Engineer: The target is a bacterial putative transposase, and the site is a stretch of strands where histidines lie among aliphatic side chains, with charged residues nearby. How does a nanobody cover the greasy parts while still satisfying the polar ones?

The target sequence is: MEFDSNAHSVFLLNYHLILVVKYRRKVFDDTISERAKEIFSRIAPNYNISLQEWGHDEDHVHILFSAHPKTAISKFINAYKSASSRLLKKEYPSIREKLWKEQFWSQSFCLLTTGGAPLEIVKEYIQTQGQR

The starting nanobody is: EVQLVESGGGLVQPGRSLTLSCAASGFISSVSIMGWYRQAPGKQRELVAAIGSKSTSYADSVKGRFTISRDNAKNSIYLQMNSLRPEDTALYYCARHQLTGDDKWRAYWGQGTQVTVSS

Modelled complex:
């Protein structure tokens, strides 16, 4: 399905996003990762973001998604981190036992695009705004 | 603290293939993404292909022609470039983005390897 009905020939940008659990606490198994993916897929359409690939290790997730150039990616990342942290801690109490002071996501994350200019400046901006 | 060494560039005729290699050494984090960027004269640097632990992505201009792969034992990535075109002419850079011990993401760049596609 097309993302942007206002521009039929507009290209999509592909993004690699890596989110890391604070202090690399080992919270993810396949079940928790699948739920984190479901939360992503529920929120992403509100920002015109489409999930492409999802992977995890015990302390981080790798996410490939597509979005239009005008998408408010920083707002989406903040919304997702907030929602997933709250819901996962509520639904999987064992996560709280693994976290330091209930802090789920690291403030820092990696975001790269394959369809446009590098987003390293955006990464630094998001990192400073995502604090607490 | 991380060094990247690219190899495999050269002058080739249109339609031919090249394989670029990039080896990483130094402090290697398990949380990382690597990729190939290119920059043609007068153009902005662009990401050509990226590879994470379980995912790959490609610029639209190279899909179906280029393949990124990795060898974790050698801390290396490769770019197989098939059906090369003159517009693929550029300086190709290997890059590694990794989470460091200070909980910060850092980018490391190689010196680049020139690929020239010309008759």
């Amino acid at each position: 399905m097309e993302f942007d009905s206002n521009a039929h020939s507009v290209f999509l940008l592909n993004y690699h996003l890596i989110l890391v659990v604070k202090y690399r606490r080992k919270v993810f198994d396949d079940t928790i990762s699948e739920r984190a993916k479901e939360i992503f897929s529920r929120i992403a359409p509100n920002y015109n973001i489409s999930l492409q690939e999802w992977g995890h290790d015990e302390d981080h997730v790798h996410i490939l998604f597509s979005a239009h150039p005008k998408t408010a990616i920083s707002k989406f990342i903040n919304a997702y981190k907030s929602a997933s942290s709250r819901l996962l801690k509520k639904e999987y109490p064992s996560i709280r036992e693994k976290l330091w002071k209930e802090q789920f996501w690291s403030q820092s994350f990696c975001l790269l695009t394959t369809g446009g200019a590098p987003l390293e400046i955006v990464k630094e901006y998001i990192q400073t705004q995502g604090q607490r | 603290e991380v060094q990247l060494v690219e190899s495999g560039g050269g002058l080739v005729q249109p339609g031919r293939s090249l394989t670029l290699s990039c080896a990483a050494s130094g402090f290697i984090s398990s949380v990382s993404i690597m990729g190939w960027y290119r920059q043609a004269p007068g153009k902005q640097r662009e990401l050509v292909a990226a590879i994470g632990s379980k995912s790959t992505s490609y610029a639209d201009s190279v899909k179906g022609r280029f393949t990124i792969s990795r060898d974790n034992a050698k801390n290396s990535i490769y770019l197989q470039m098939n059906s090369l075109r003159p517009e693929d002419t550029a300086l190709y850079y290997c890059a590694r983005h990794q989470l460091t011990g200070d909980d910060k993401w850092r980018a490391y760049w190689g010196q680049g390897t020139q690929v020239t596609v010309s008759s």

Analyst: We can compare each mutant with the running best. Every effect comes from a model's rating of a predicted interface, so structures and outcomes are computed, not measured. Numbering is sequential along each chain and follows no antibody scheme.

Engineer: What does I33Y do in CDR1?

Analyst: It is expected to reduce affinity. The binder's I33 rests against target H16, I18 and L112. Tyrosine keeps those partners and adds a hydrogen bond to H16, but binder S57 loses touch with target L64. The larger ring may fit poorly enough to outweigh its new bond, and I33 stays.

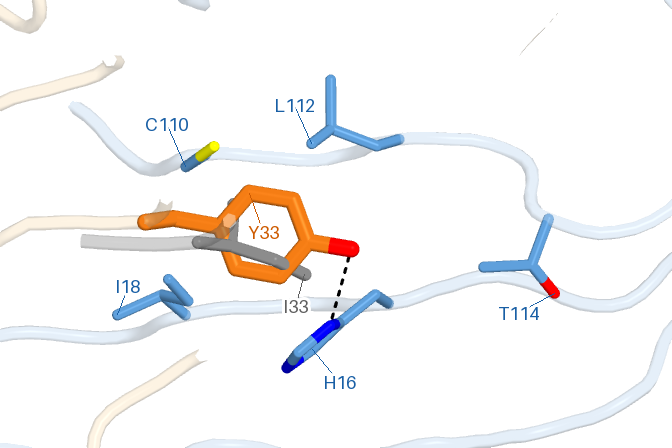
I33Y beside target H16, I18 and L112, with the old side chain gray, the new one orange and target residues blue. Dashes in these pictures mark polar contacts in a single prediction; some don't hold up in repeat predictions, and the text doesn't count them.

Engineer: And S57T/Y58V in CDR2?

Analyst: Expected affinity is about the same. Serine at 57 touches target L64, whereas threonine hydrogen-bonds to H16 and lies against H16, L64 and T114. Binder Y58 only grazes target N14 and T114, and valine makes no lasting contact. The edits could be individually neutral or could cancel out. Neither is kept.

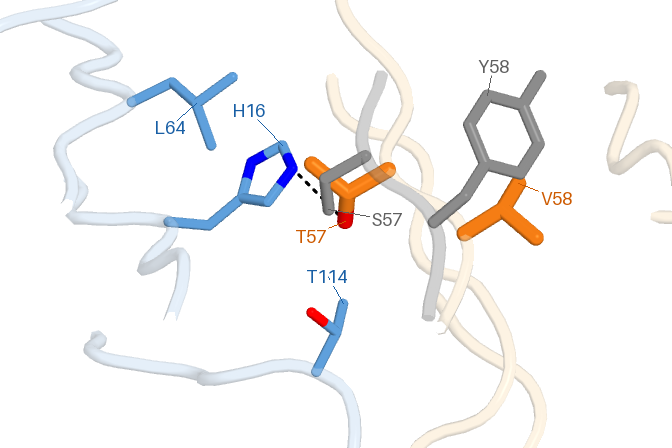
S57T/Y58V with target H16, L64 and T114.

Engineer: How about G52I/K104G, in CDR2 and CDR3?

Analyst: That pair is expected to reduce affinity sharply. Binder G52 just brushes target H16 and H62, as binder K104 does target S108. The mutant cannot be placed reliably on the target, so there are no new contacts to read, and the blame cannot be divided between the edits.

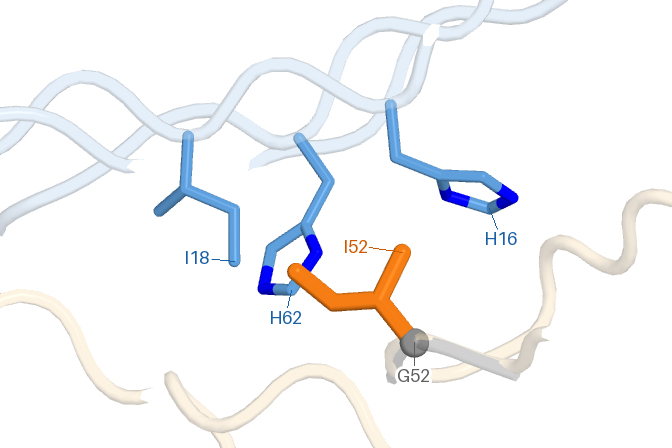
G52I laid onto the earlier design's pose, near target H16, I18 and H62.

Engineer: What happens with K104D alone?

Analyst: Again a large drop in affinity is expected, with no trustworthy pose. The lysine's faint contact with target S108 doesn't explain it. Position 104 may support the shape of CDR3 or its charge balance, since aspartate puts a second negative charge beside binder D103. The starting design remains the running best.

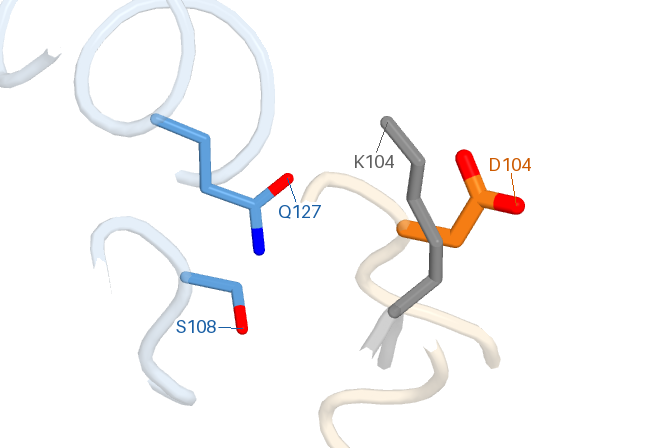
K104D laid onto the earlier design's pose, with target S108 and Q127.

Engineer: What about S55F in CDR2?

Analyst: This edit is expected to enhance affinity greatly. Serine hardly reaches target H16 and E53, while phenylalanine lies against E53, W54 and H62. The likely benefit is that a large nonpolar side chain covers strand surface that serine leaves open. The mutant becomes the running best.

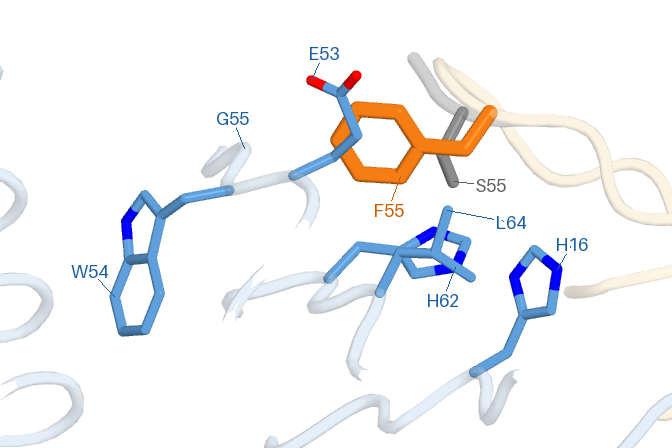
S55F among target H16, E53, W54 and H62.

Engineer: With F55 in place, how does S29D/S32P fare in CDR1?

Analyst: Affinity is expected to fall. Position 29 skims target R24 as either serine or aspartate, and proline gives up the light touch of binder S32 on target I18. Binder S30 also loses its hydrogen bond to target R24, and binder K54 leaves target G55. An altered CDR1 conformation is plausible, though either edit could be responsible. Both serines stay.

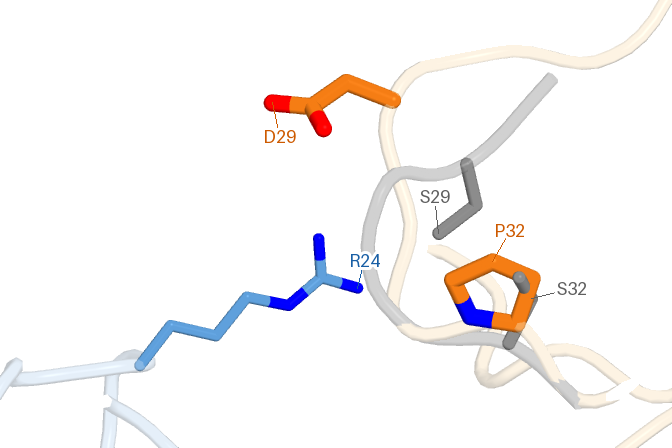
S29D/S32P near target R24, with the old binder laid onto the new pose.

Engineer: And G101P in CDR3?

Analyst: No real change in affinity is expected. Neither glycine nor proline holds a contact with the target, and the loss of binder K54's contact with target G55 carries no evident cost. The loop seems to tolerate a stiffer residue here, but the edit isn't carried forward.

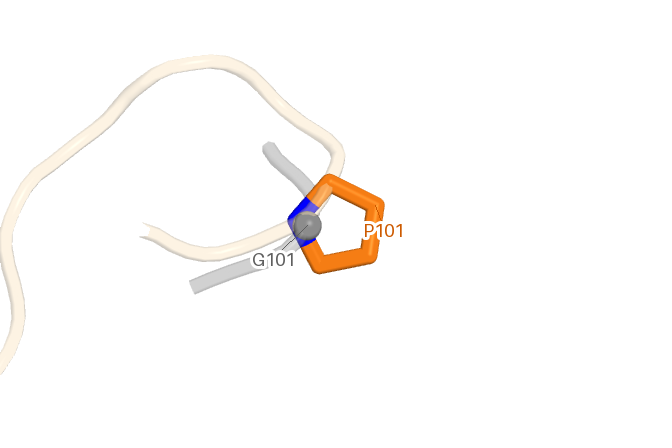
G101P, with no target residue close enough to be drawn.

Engineer: What does S30T/S57M do, across CDR1 and CDR2?

Analyst: It is expected to enhance affinity, and both edits join the running best. Threonine keeps serine's hydrogen bond to target R24. Binder S57, which by now touches and hydrogen-bonds to target H16, gives way to a methionine spanning N14, Y15, H16, L112, T113 and T114.

The pose also shifts. Binder S53 bonds to target H62, and binder K54 trades target G55 for contact with H62 and a bond to the H56 backbone, while binder Y58 loses a backbone bond to target T114. Methionine's reach across two strands is an appealing explanation, but this mutant doesn't isolate it.

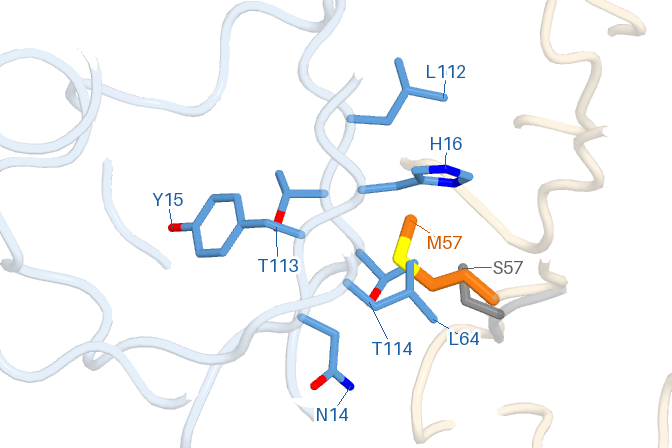
S57M with target N14, Y15, H16, L112, T113 and T114, the old binder laid onto the new pose.

Engineer: Back in CDR1, what about S32D?

Analyst: Reduced affinity is expected, so S32 is retained. Serine lightly touches target I18, and aspartate finds no steady partner. As the pose moves, binder D103 gains contacts with target S106 and the Q107 backbone, but binder I33, S53 and F55 lose theirs with target H16, H62 and E53, respectively. The cost appears to be indirect, through poorer seating on the strands.

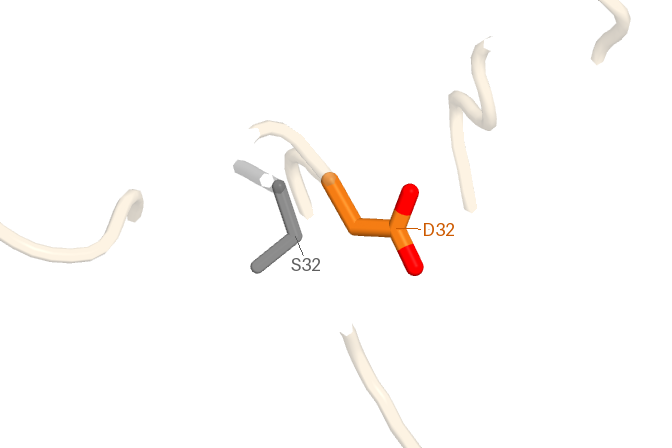
S32D, with no target residue near enough to be shown.

Engineer: How does F55I in CDR2 compare?

Analyst: It is expected to leave affinity roughly level. Isoleucine meets the same target residues that phenylalanine now does: H16, E53, W54, H62 and L64. A shift in pose brings binder M57 onto target L64, while binder S53 and K54 lose their hydrogen bonds and K54 leaves target H62. Hydrophobic bulk seems to matter more than aromaticity at 55. The running best keeps phenylalanine.

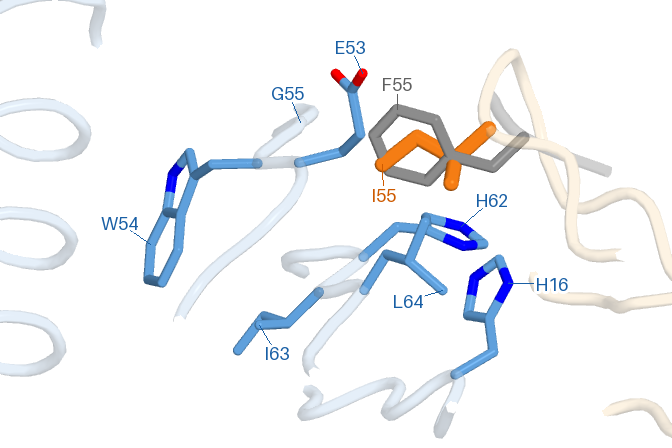
F55I against target H16, E53, W54, H62 and L64.

Engineer: What about I33W/H97F, in CDR1 and CDR3?

Analyst: A steep loss of affinity is expected, and neither edit is kept. Tryptophan retains isoleucine's contacts with target I18 and L112 but exchanges H16 for H62. Position 97 sits against target L112 with either side chain. The binder shifts, pulling its M57 off target T113 and its A59 off target T114. Crowding at 33 would agree with I33Y, though H97F may contribute.

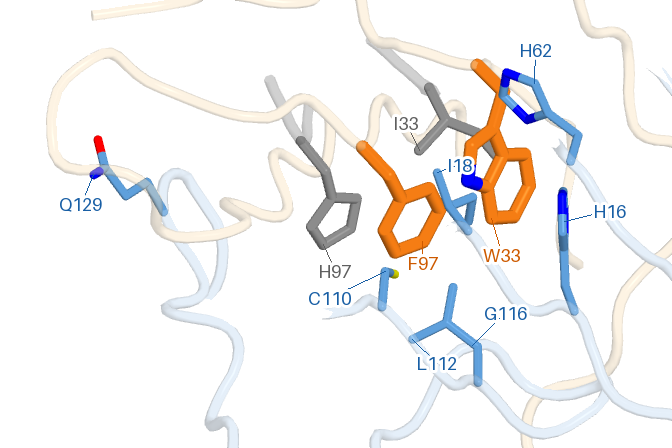
I33W/H97F with target H16, I18, H62 and L112.

Engineer: And I33Y/M57T, in CDR1 and CDR2?

Analyst: This mutant is expected to reduce affinity substantially. Tyrosine again adds a bond to target H16 on top of isoleucine's contacts. Threonine keeps only H16 and T114 from methionine's broad footprint, and binder A59 leaves target T114 as the pose changes. The drop exceeds that of I33Y alone, which suggests that methionine matters, although the backgrounds differ. I33 and M57 stay.

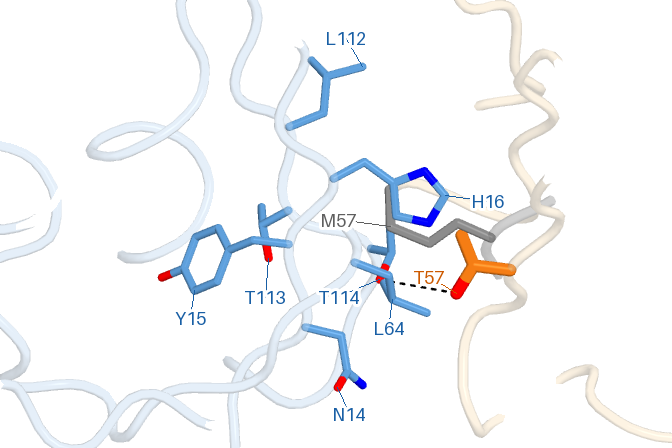
M57T beside target N14, Y15, H16, L112, T113 and T114.

Engineer: What does G52D do in CDR2?

Analyst: Enhanced affinity is expected, making this the running best. Glycine has no stable contact at this stage, whereas aspartate nestles against target H16 and H62 and hydrogen-bonds to both. Binder S53 gives up its own bond to H62, while binder F55 gains target G55 and binder H97 gains target C110. A short carboxylate can accept hydrogen bonds from histidine rings, which probably explains the fit.

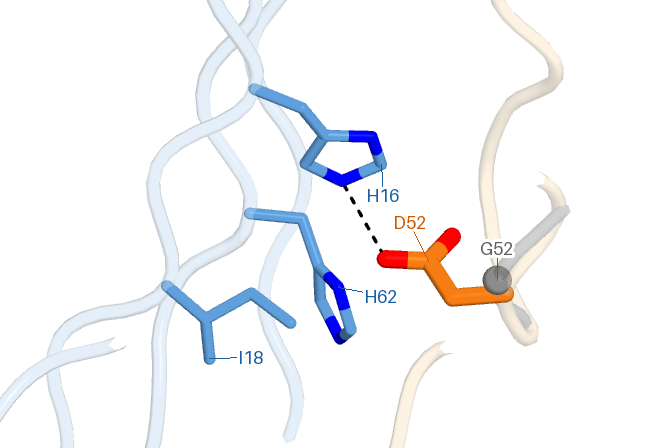
G52D with target H16, I18 and H62.

Engineer: In the same loop, how about D52Y/K54R?

Analyst: Expected affinity drops a long way, so D52 and K54 remain. Tyrosine touches target H16, I18, H60 and H62 and bonds to H60, but aspartate's bonds to H16 and H62 disappear. Arginine holds none of lysine's interactions: the salt bridge with target D57, the bond to the H56 backbone and the contact with H62. Binder H97 also leaves target C110. Losing this polar network is a likely cause, with each edit's share unknown.

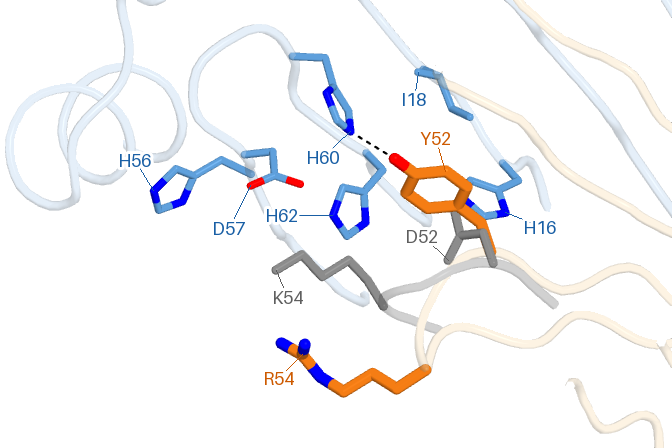
D52Y/K54R among target H16, H56, D57, H60 and H62.

Engineer: What happens with V31W in CDR1?

Analyst: It is expected to reduce affinity severely. Valine sits against target R24 and H60. Tryptophan keeps both and adds a hydrogen bond to H60, but binder T30 loses its bond to target R24. The indole may be too large for the loop to sit as before, and valine stays.

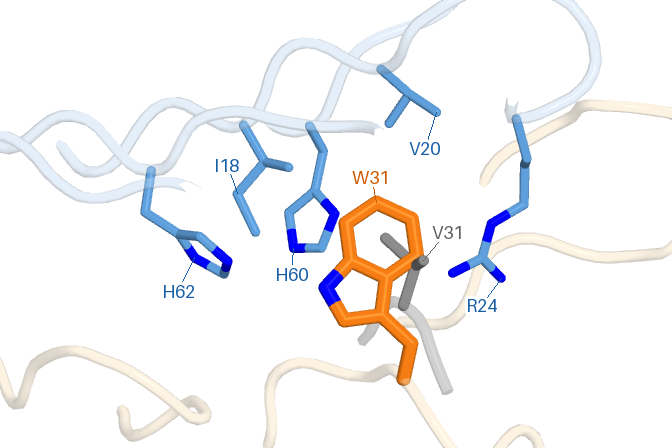
V31W near target V20, R24 and H60.

Engineer: And S53A/R106G, in CDR2 and CDR3?

Analyst: Affinity is expected to hold about steady. Binder S53 now only grazes target D57 and H62, and alanine has no persistent contact. Nor does binder position 106, before or after. Binder D103 gains packing against target S106, while binder V31 and W105 lose target R24 and V20, respectively. Both replaced side chains look dispensable, but the running best is unchanged.

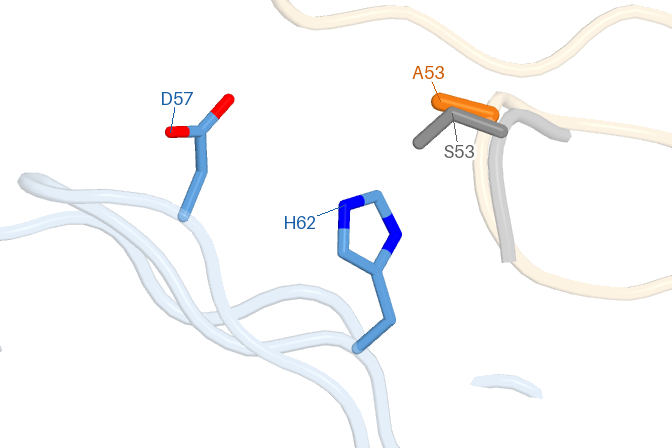
S53A beside target D57 and H62.

Engineer: What about S32N/F55M, in CDR1 and CDR2?

Analyst: Little difference in affinity is expected, and the pair isn't adopted. Asparagine brushes target I18 as serine does. Methionine keeps phenylalanine's contacts with target E53, W54, H62 and L64, swapping G55 for H16. Binder M57 gains target L64, and binder D52 no longer packs against target H16. This fits the idea that 55 accepts various sizeable hydrophobic residues.

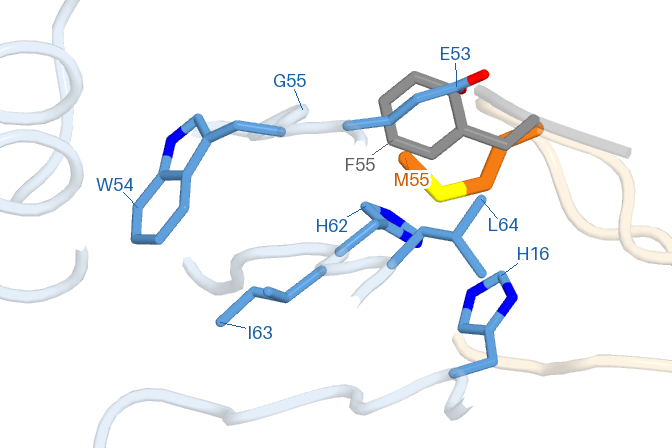
F55M with target H16, E53, W54, H62 and L64.

Engineer: Which design ranks highest overall?

Analyst: The one carrying S30T/G52D/S55F/S57M, which together are expected to enhance affinity greatly over the start. Its interface is predicted with confidence.

Its sequence is: EVQLVESGGGLVQPGRSLTLSCAASGFISTVSIMGWYRQAPGKQRELVAAIDSKFTMYADSVKGRFTISRDNAKNSIYLQMNSLRPEDTALYYCARHQLTGDDKWRAYWGQGTQVTVSS

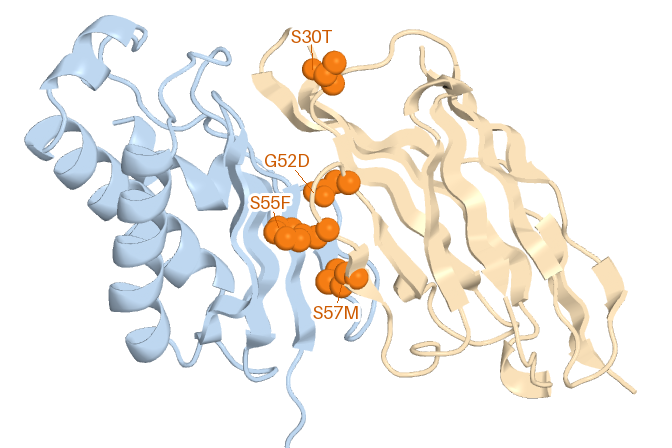
The whole final complex, with the target pale blue, the binder pale orange and the side chains that differ from the start as orange spheres.

Engineer: So what does this target want from a binder?

Analyst: The predictions favor a CDR2 that combines polar partners with hydrophobic cover. That means aspartate at 52 for target H16 and H62, and phenylalanine, isoleucine or methionine at 55 over target E53, W54 and L64. It probably also means methionine at 57, reaching from target N14 across to T114, and lysine at 54 for target D57.

In CDR1, they favor compact aliphatic residues, with V31 against target R24 and H60 and I33 against H16, I18 and L112. Serine or threonine at 30 supplies a bond to target R24. CDR3 completes the modelled interface: H97 and L99 cover target C110, L112 and V20, D103 pairs with target K22 and S106, and W105 lies over target I18, V20 and F109. No mutant tests those binder residues individually.

The predictions disfavor large aromatics at binder 31 and 33, even when they add a hydrogen bond, and aspartate at 32 or 104, although those positions scarcely meet the target. Bulky residues at 52 also look unfavorable, though that evidence comes only from paired edits.